# Side-chain replacements in a minibinder against a Clostridium PTS EIIB protein

The target is a PTS EIIB type-3 domain-containing protein from Clostridium.

Target sequence: MKVLLLVCSGEIIASMLADKVKSNGGLYGIKIATQSFSSIKNKKSIEDFNSYDLLIIWTNVNLDFIKLSKNISYFDGILLTPTIRYILNSIESVVKNTNTFCEFIDVRNMVTMDGEGILKQIIVMIENK

Starting minibinder, 71 residues: NEEDEEYARALFQFLKFLFKEYKKAKANGNEKMASQIREQMKFTIDLLEQYASKDDTEILEFIRKVREAIA

The predicted pose of the binder on its target:
């Protein structure tokens, strides 16, 4: 299973984008689950989704960076929307010297809520890891 | 510059999407979702004002329309 953190300007956009990606999993034979970052308490919170191919954990810019840093090894990647580019330095500080990638969602996919376009980006990012 | 104009046009498209979703949430009586979308519209407007040309009357007029509707 691959685990991604999706960070957006607000929870409503984060959850909507995550749901758009999840609904496109069947087109690629990928079983996708979504969960809020606030719902992740420990490693078991993630391991409960081990039957899925991809877990998208969504949050906003006011995320608990200490919690993320302590649990960074659980995440294969972090996806940022281009509207929050200003947090990149903070995210890079957390992923530095780790195997966790950090990439931006294409602005055109974000503004159209193109869940398939975002899923295609995710597949490429995971393959290039 | 050309990158700023391209980004501003993308943000403008996004603001139109958010406004549609805001009206839908209000029509459905989903005040929590409407309030969350309202905050995202405010955030998007702040970015639009930062990147949009001061001469782009279409974007500026739409921002005024949105602000009035969500006041």
């Amino acid at each position: 299973m691959k685990v991604l953190l999706l960070v957006c300007s607000g929870e409503i956009i984060a959850s909507m984008l995550a749901d758009k990606v999840k609904s496109n999993g069947g087109l690629y034979g990928i079983k996708i689950a979504t969960q809020s970052f606030s719902s992740i308490k420990n490693k078991k919170s993630i391991e409960d989704f081990n039957s899925y191919d991809l877990l998208i954990i969504w949050t906003n810019v006011n995320l608990d960076f200490i919690k993320l840093s302590k649990n960074i090894s659980y995440f294969d990647g972090i996806l940022l929307t281009p509207t929050i580019r200003y947090i990149l330095n903070s995210i890079e500080s957390v992923v530095k010297n780790t195997n966790t990638f950090c990439e931006f969602i294409d602005v055109r996919n974000m503004v159209t809520m193109d869940g398939e376009g975002i899923l295609k980006q995710i597949i490429v990012m995971i393959e290039n890891k | 510059n050309e990158e700023d104009e391209e980004y501003a046009r993308a943000l403008f498209q996004f603001l139109k999407f958010l406004f549609k979703e805001y009206k839908k949430a209000k029509a459905n009586g989903n005040e929590k979702m409407a309030s969350q979308i309202r905050e995202q519209m405010k955030f998007t407007i702040d970015l639009l004002e930062q990147y949009a040309s001061k001469d782009d009357t279409e974007i500026l007029e739409f921002i005024r329309k949105v602000r009035e509707a969500i006041a």

All structures and binding effects described here are inferred by computation, and none is an experimental observation.

## Helix 1 and its neighbours on helix 2

The first design makes the replacement F17->N in binder helix 1, where the phenylalanine rests against target M16 and M113. It is a far poorer predicted binder than the starting design, which remains the running best. The variant cannot be placed reliably on the target. A short polar amide is probably a poor substitute for an aromatic ring against two nonpolar methionines.

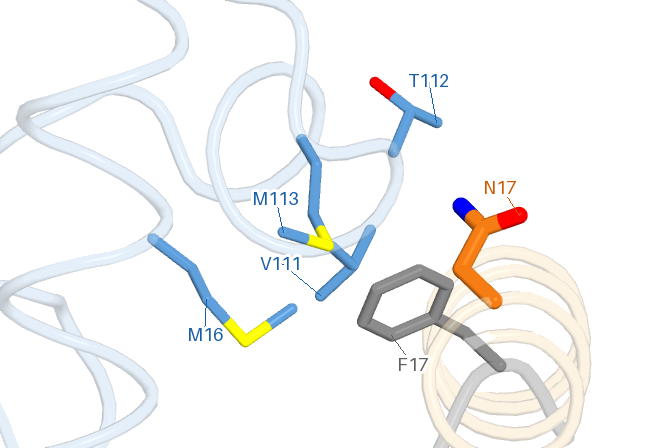
Binder F17->N, with the old side chain in gray, the new one in orange, and target M16, V111, T112 and M113 in blue. Dashes in these pictures mark polar contacts in a single prediction; the text follows the consensus of the predictions, so the two can differ.

Binder L18 only grazes target I13, and the next design changes it to its isomer, L18->I. Predicted binding is much poorer, with no dependable bound arrangement. So light a contact does not explain the loss. Isoleucine branches closer to the backbone than leucine, which may disturb the helix or its packing within the binder.

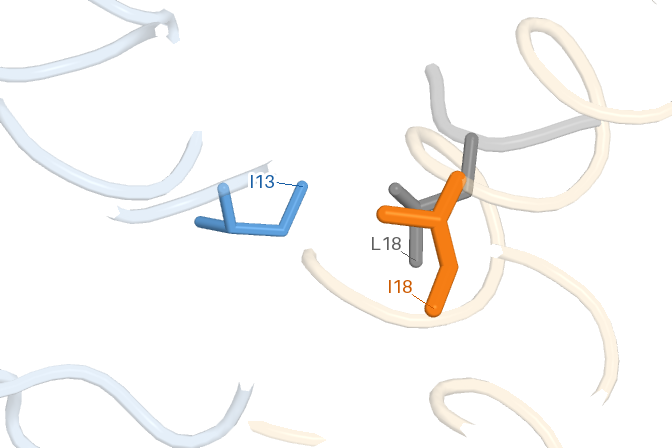
Binder L18->I beside target I13.

L18->Y is then paired with Q40->N in helix 2. Binder Q40 lies against target S9 and I13 and forms hydrogen bonds with both the side chain and the backbone of S9. The pair gives a far poorer predicted binder, whose position on the target is uncertain. Asparagine may be too short to reach S9, or tyrosine too bulky for position 18, and the two effects cannot be separated.

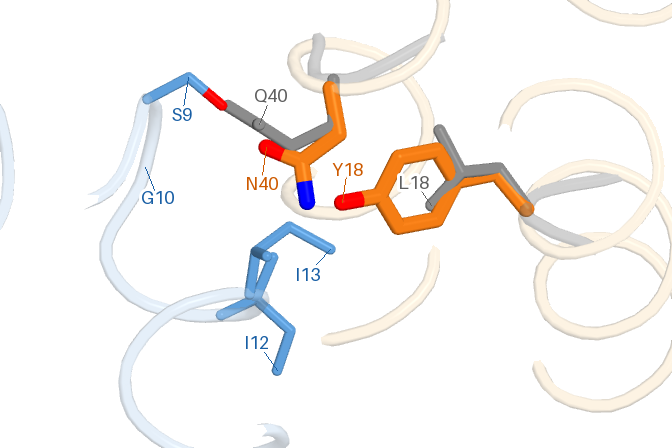
Binder Q40->N and L18->Y, overlaid on the earlier design's pose, with target S9, G10, I12 and I13.

L11->V replaces a helix 1 leucine that brushes target T83. This design is also a much poorer predicted binder, and no trustworthy complex emerges. Valine is smaller than leucine and less favorable in a helix, so the cause may lie in the binder's own fold.

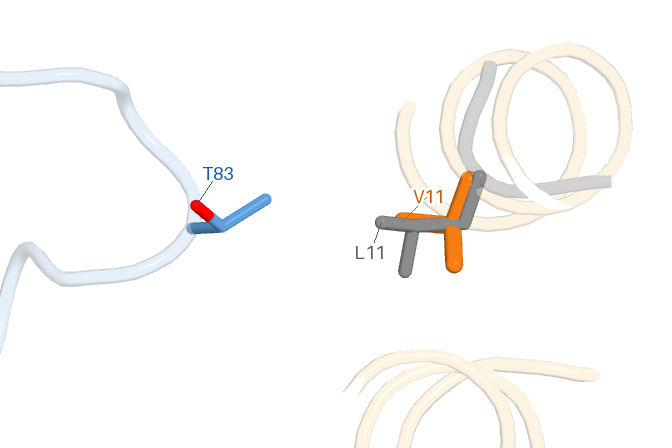
Binder L11->V, overlaid on the earlier design's pose, near target T83.

Another design combines L11->T with I37->L, changing binder residues in marginal contact with target T83 and I12, respectively. The result is a far poorer predicted binder that finds no settled placement. Threonine shares valine's small size and branching next to the backbone, so both results fit a preference for leucine at position 11, although I37->L may contribute here.

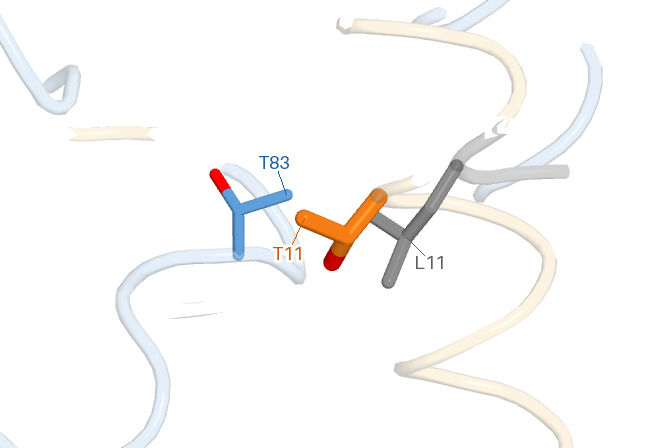
Binder L11->T next to target T83.

A10->D puts a carboxylate on helix 1, where alanine lightly touches target V107 and V111. Compared with the running best, it is a much poorer predicted binder. D10 presses against V107, and contacts shift elsewhere: binder Y7 trades target V107 for R85, binder F14 gains target T83, binder F43 gains target Y86, and binder F17 loses target M16. A charge beside two valines is probably costly to shield from water and may push the binder out of register. Gaining contacts does not by itself improve a design.

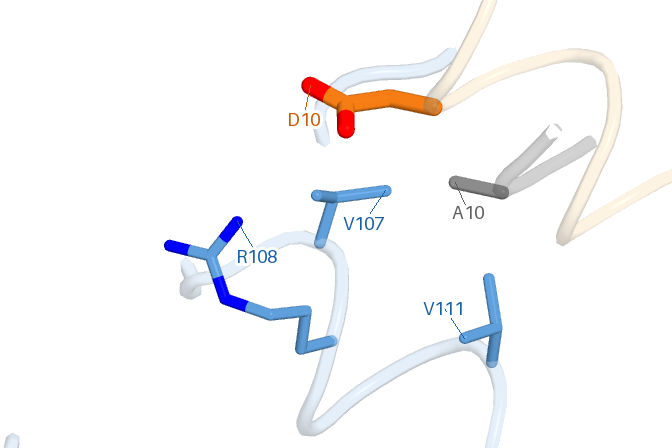
Binder A10->D with target V107, R108 and V111.

## Around target S9, P82 and T83

E21->D shortens a binder side chain that lies against target M16, while Q40->W, in the same design, replaces the hydrogen-bonding partner of target S9. Together they make a far poorer predicted binder, with no reliable bound structure. Tryptophan is unlikely to reproduce the geometry of the glutamine amide and may crowd the site, but the shorter residue at position 21 could share the blame.

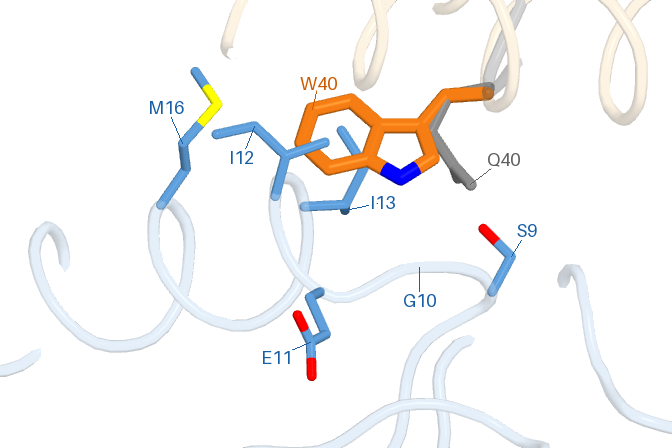
Binder Q40->W, overlaid on the earlier design's pose, with target S9 through I13 and M16.

Binder Y7 forms a hydrogen bond with the backbone of target P82 and leans on target V107. With Y7->R, the design becomes a much poorer predicted binder, and its contacts can no longer be assigned with confidence. Arginine can donate hydrogen bonds, but its flexible, charged side chain probably cannot stand in for a ring against the valine.

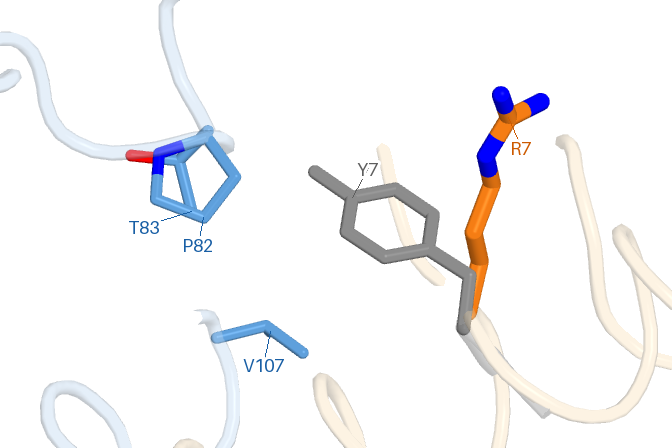
Binder Y7->R, overlaid on the earlier design's pose, near target P82, T83 and V107.

Two helix 2 replacements come together in Q40->R and L47->K, at positions that contact target S9 and I13, and target T83, respectively. Predicted binding is far poorer, and the complex is ill defined. Either long, charged side chain could be responsible, arginine by disrupting the bonds to S9 or lysine by weakening a nonpolar contact. The starting design is still the running best.

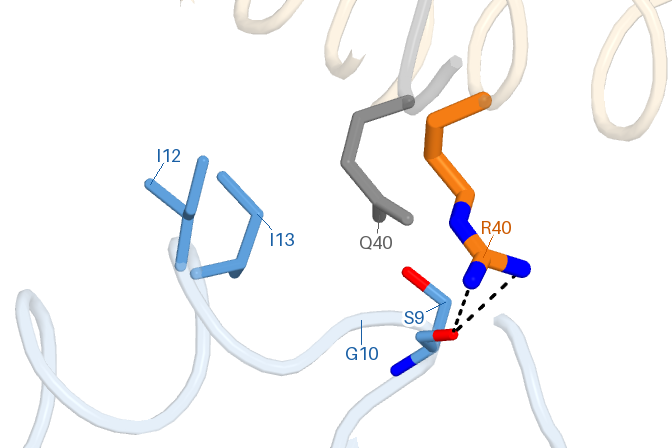
Binder Q40->R with target S9, G10, I12 and I13.

F43->Y adds a hydroxyl to a helix 2 ring that sits against target S9 and T83. This design is a better predicted binder and becomes the running best, so Y43 is carried forward. The tyrosine keeps both contacts and adds a hydrogen bond to the backbone of T83. The gain probably comes from satisfying a nearby polar group while preserving the fit of the ring.

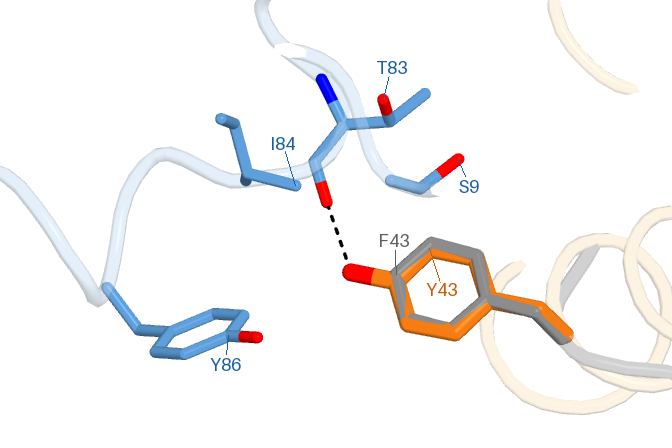
Binder F43->Y among target S9, T83, I84 and Y86.

## The binder's N-terminus and the flanks of the interface

E2->R reverses the charge of a binder residue with no lasting target contact. It is combined with F17->N, which removes the ring lying against target M16 and M113. The design is a far poorer predicted binder than the new running best and cannot be positioned reliably. Because F17->N alone has the same effect on the starting design, loss of the ring is the likely cause.

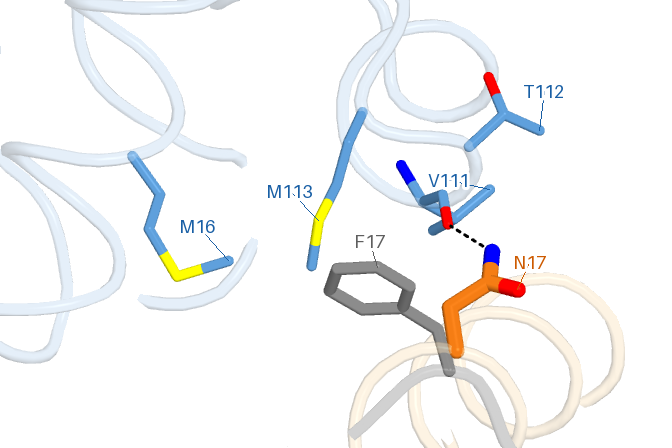
Binder F17->N facing target M16, V111, T112 and M113.

Made on its own at that non-contacting position, E2->R gives a predicted binder about as good as the running best, and it is not retained. R2 forms no persistent contact with the target either. The position appears to tolerate either charge, which supports assigning the preceding loss to F17->N.

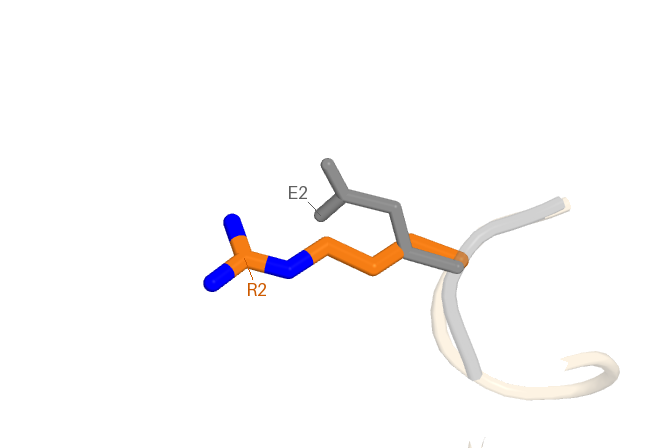
Binder E2->R, with no target residue near enough to be drawn.

L47->F enlarges the helix 2 side chain that rests on target T83. A much poorer predicted binder results, without a credible bound arrangement. Nonpolar character alone seems insufficient here, and the rigid ring may not fit where leucine does. The earlier design containing L47->K is consistent with a preference for leucine, though it also changes Q40.

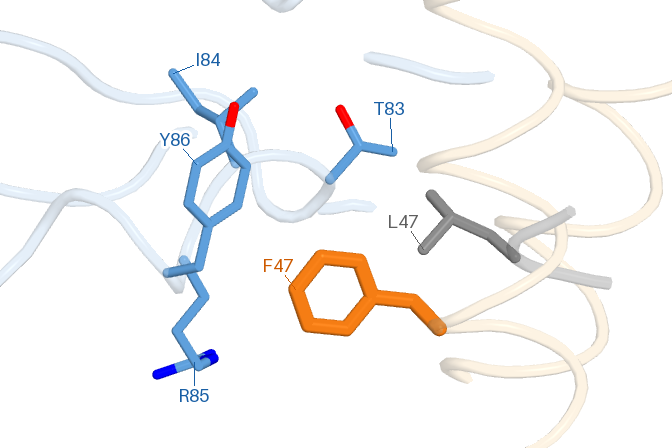
Binder L47->F beside target T83, I84, R85 and Y86.

The next design joins Y7->W with E21->N. In the running best, binder Y7 bonds to the backbone of target P82 and contacts V107, while binder E21 only skims target M16. This combination is a poorer predicted binder. W7 lies against target P82, T83 and V107 without the hydrogen bond, N21 still skims M16, and binder F14 loses its contact with target M110. This design alone does not show which replacement is responsible.

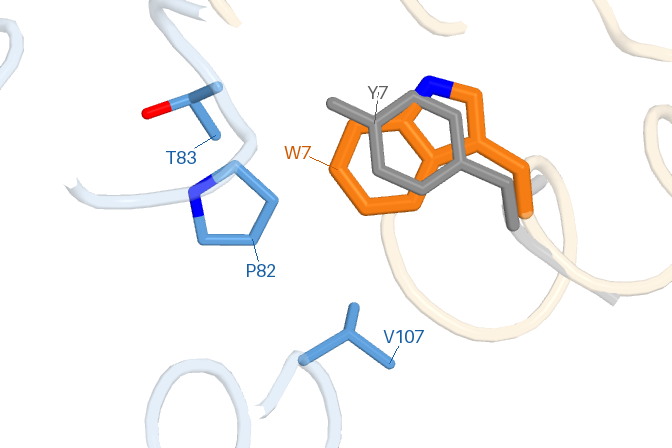
Binder Y7->W with target P82, T83 and V107.

Y7->W alone replaces the same partner of target P82 and V107 but leaves binder E21 in place. As a predicted binder it is about level with the running best, which keeps Y7. W7 makes the same contacts as in the paired design, and binder F14 again loses target M110. Broader aromatic packing may compensate for the missing hydrogen bond, as arginine apparently cannot. The comparison points to E21->N as the source of the preceding loss, at least alongside W7, although the contacts at position 21 do not explain why.

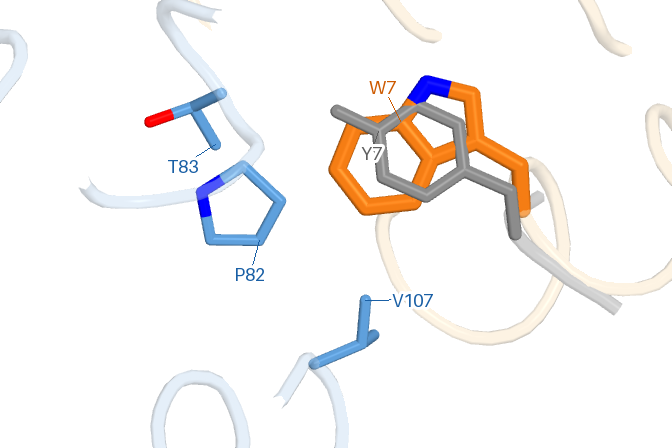
Binder Y7->W as a single replacement, near target P82, T83 and V107.

## Both helices near target S9 and I13

L18->I, at the binder position that grazes target I13, is now combined with Q40->E, at the glutamine that bonds to target S9 and touches I13. The design is a far poorer predicted binder, and its placement is unresolved. Glutamate has nearly the shape of glutamine but carries a charge and lacks the amide's hydrogen-bond donor. That may matter beside S9, yet L18->I alone causes a large loss in the starting design, so the effect of Q40->E remains unknown.

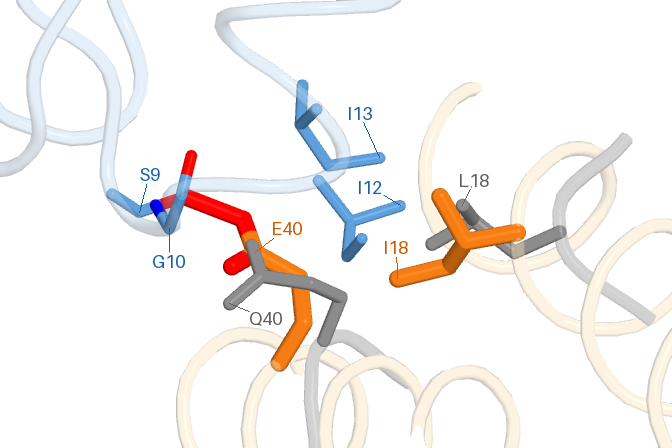
Binder Q40->E and L18->I with target S9, G10, I12 and I13.

Y22->W in helix 1 and T44->H in helix 2 enlarge two binder residues that have no consistent contact with the target. The pair yields a better predicted binder, and both replacements enter the running best. W22 still makes no lasting contact, whereas H44 lightly touches target S9, I13 and T83. Binder Y43 stops packing against T83 but keeps its hydrogen bond to that residue's backbone. Histidine may fill spare room at the interface, or tryptophan may support the binder's fold. The faint new contacts do not settle the cause, and neither replacement can be credited alone.

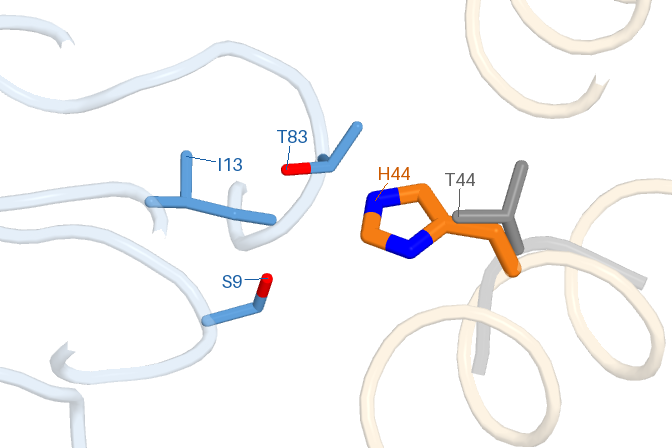
Binder T44->H with target S9, I13 and T83.

## The whole interface

The overall best design carries Y22->W, F43->Y and T44->H. It is a far better predicted binder than the starting design, and its interface is modelled with confidence.

Final sequence: NEEDEEYARALFQFLKFLFKEWKKAKANGNEKMASQIREQMKYHIDLLEQYASKDDTEILEFIRKVREAIA

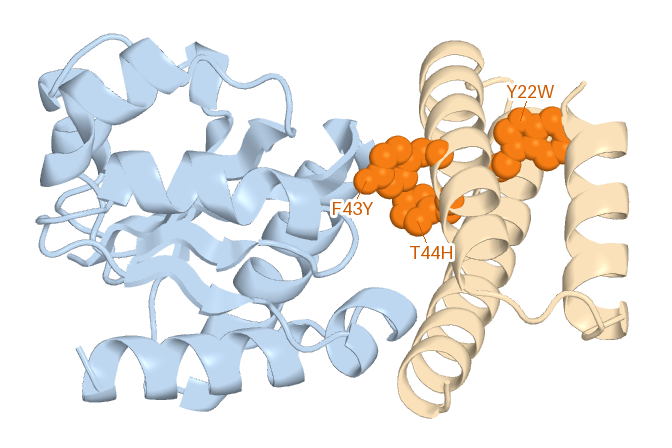
The final complex, with the target in pale blue, the binder in pale orange, and the side chains that differ from the start as orange spheres.

The predictions favor a binder that lays aromatic side chains across this target's nonpolar surface. On helix 1, binder F14 covers target I13, M110 and V111, and binder F17 meets target M16 and M113. Binder position 7 accepts tyrosine or tryptophan against target P82 and V107. A small, uncharged alanine suits position 10 beside target V111, and glutamate appears preferable to asparagine at position 21 beside target M16.

On helix 2, the favored arrangement combines packing with well-placed hydrogen bonds, from binder Q40 to target S9 and from binder Y43 to the backbone of target T83. Every design that replaces Q40 fares far worse, although each also carries a second replacement. Leucine suits binder position 47 against T83, and binder H44 is favored together with W22. Binder M33 and Q36 cover target I12, but like F14 they are never varied, so their tolerance is unknown.

The predictions disfavor charged replacements such as arginine at binder position 7 and aspartate at 10, a small polar residue at 17, and phenylalanine at 47. They also argue against exchanging binder L11 or L18 for side chains that branch next to the backbone, even though these leucines hardly reach the target. The favored changes keep the existing rings and leucines at the interface and add polar groups close to target S9 and T83.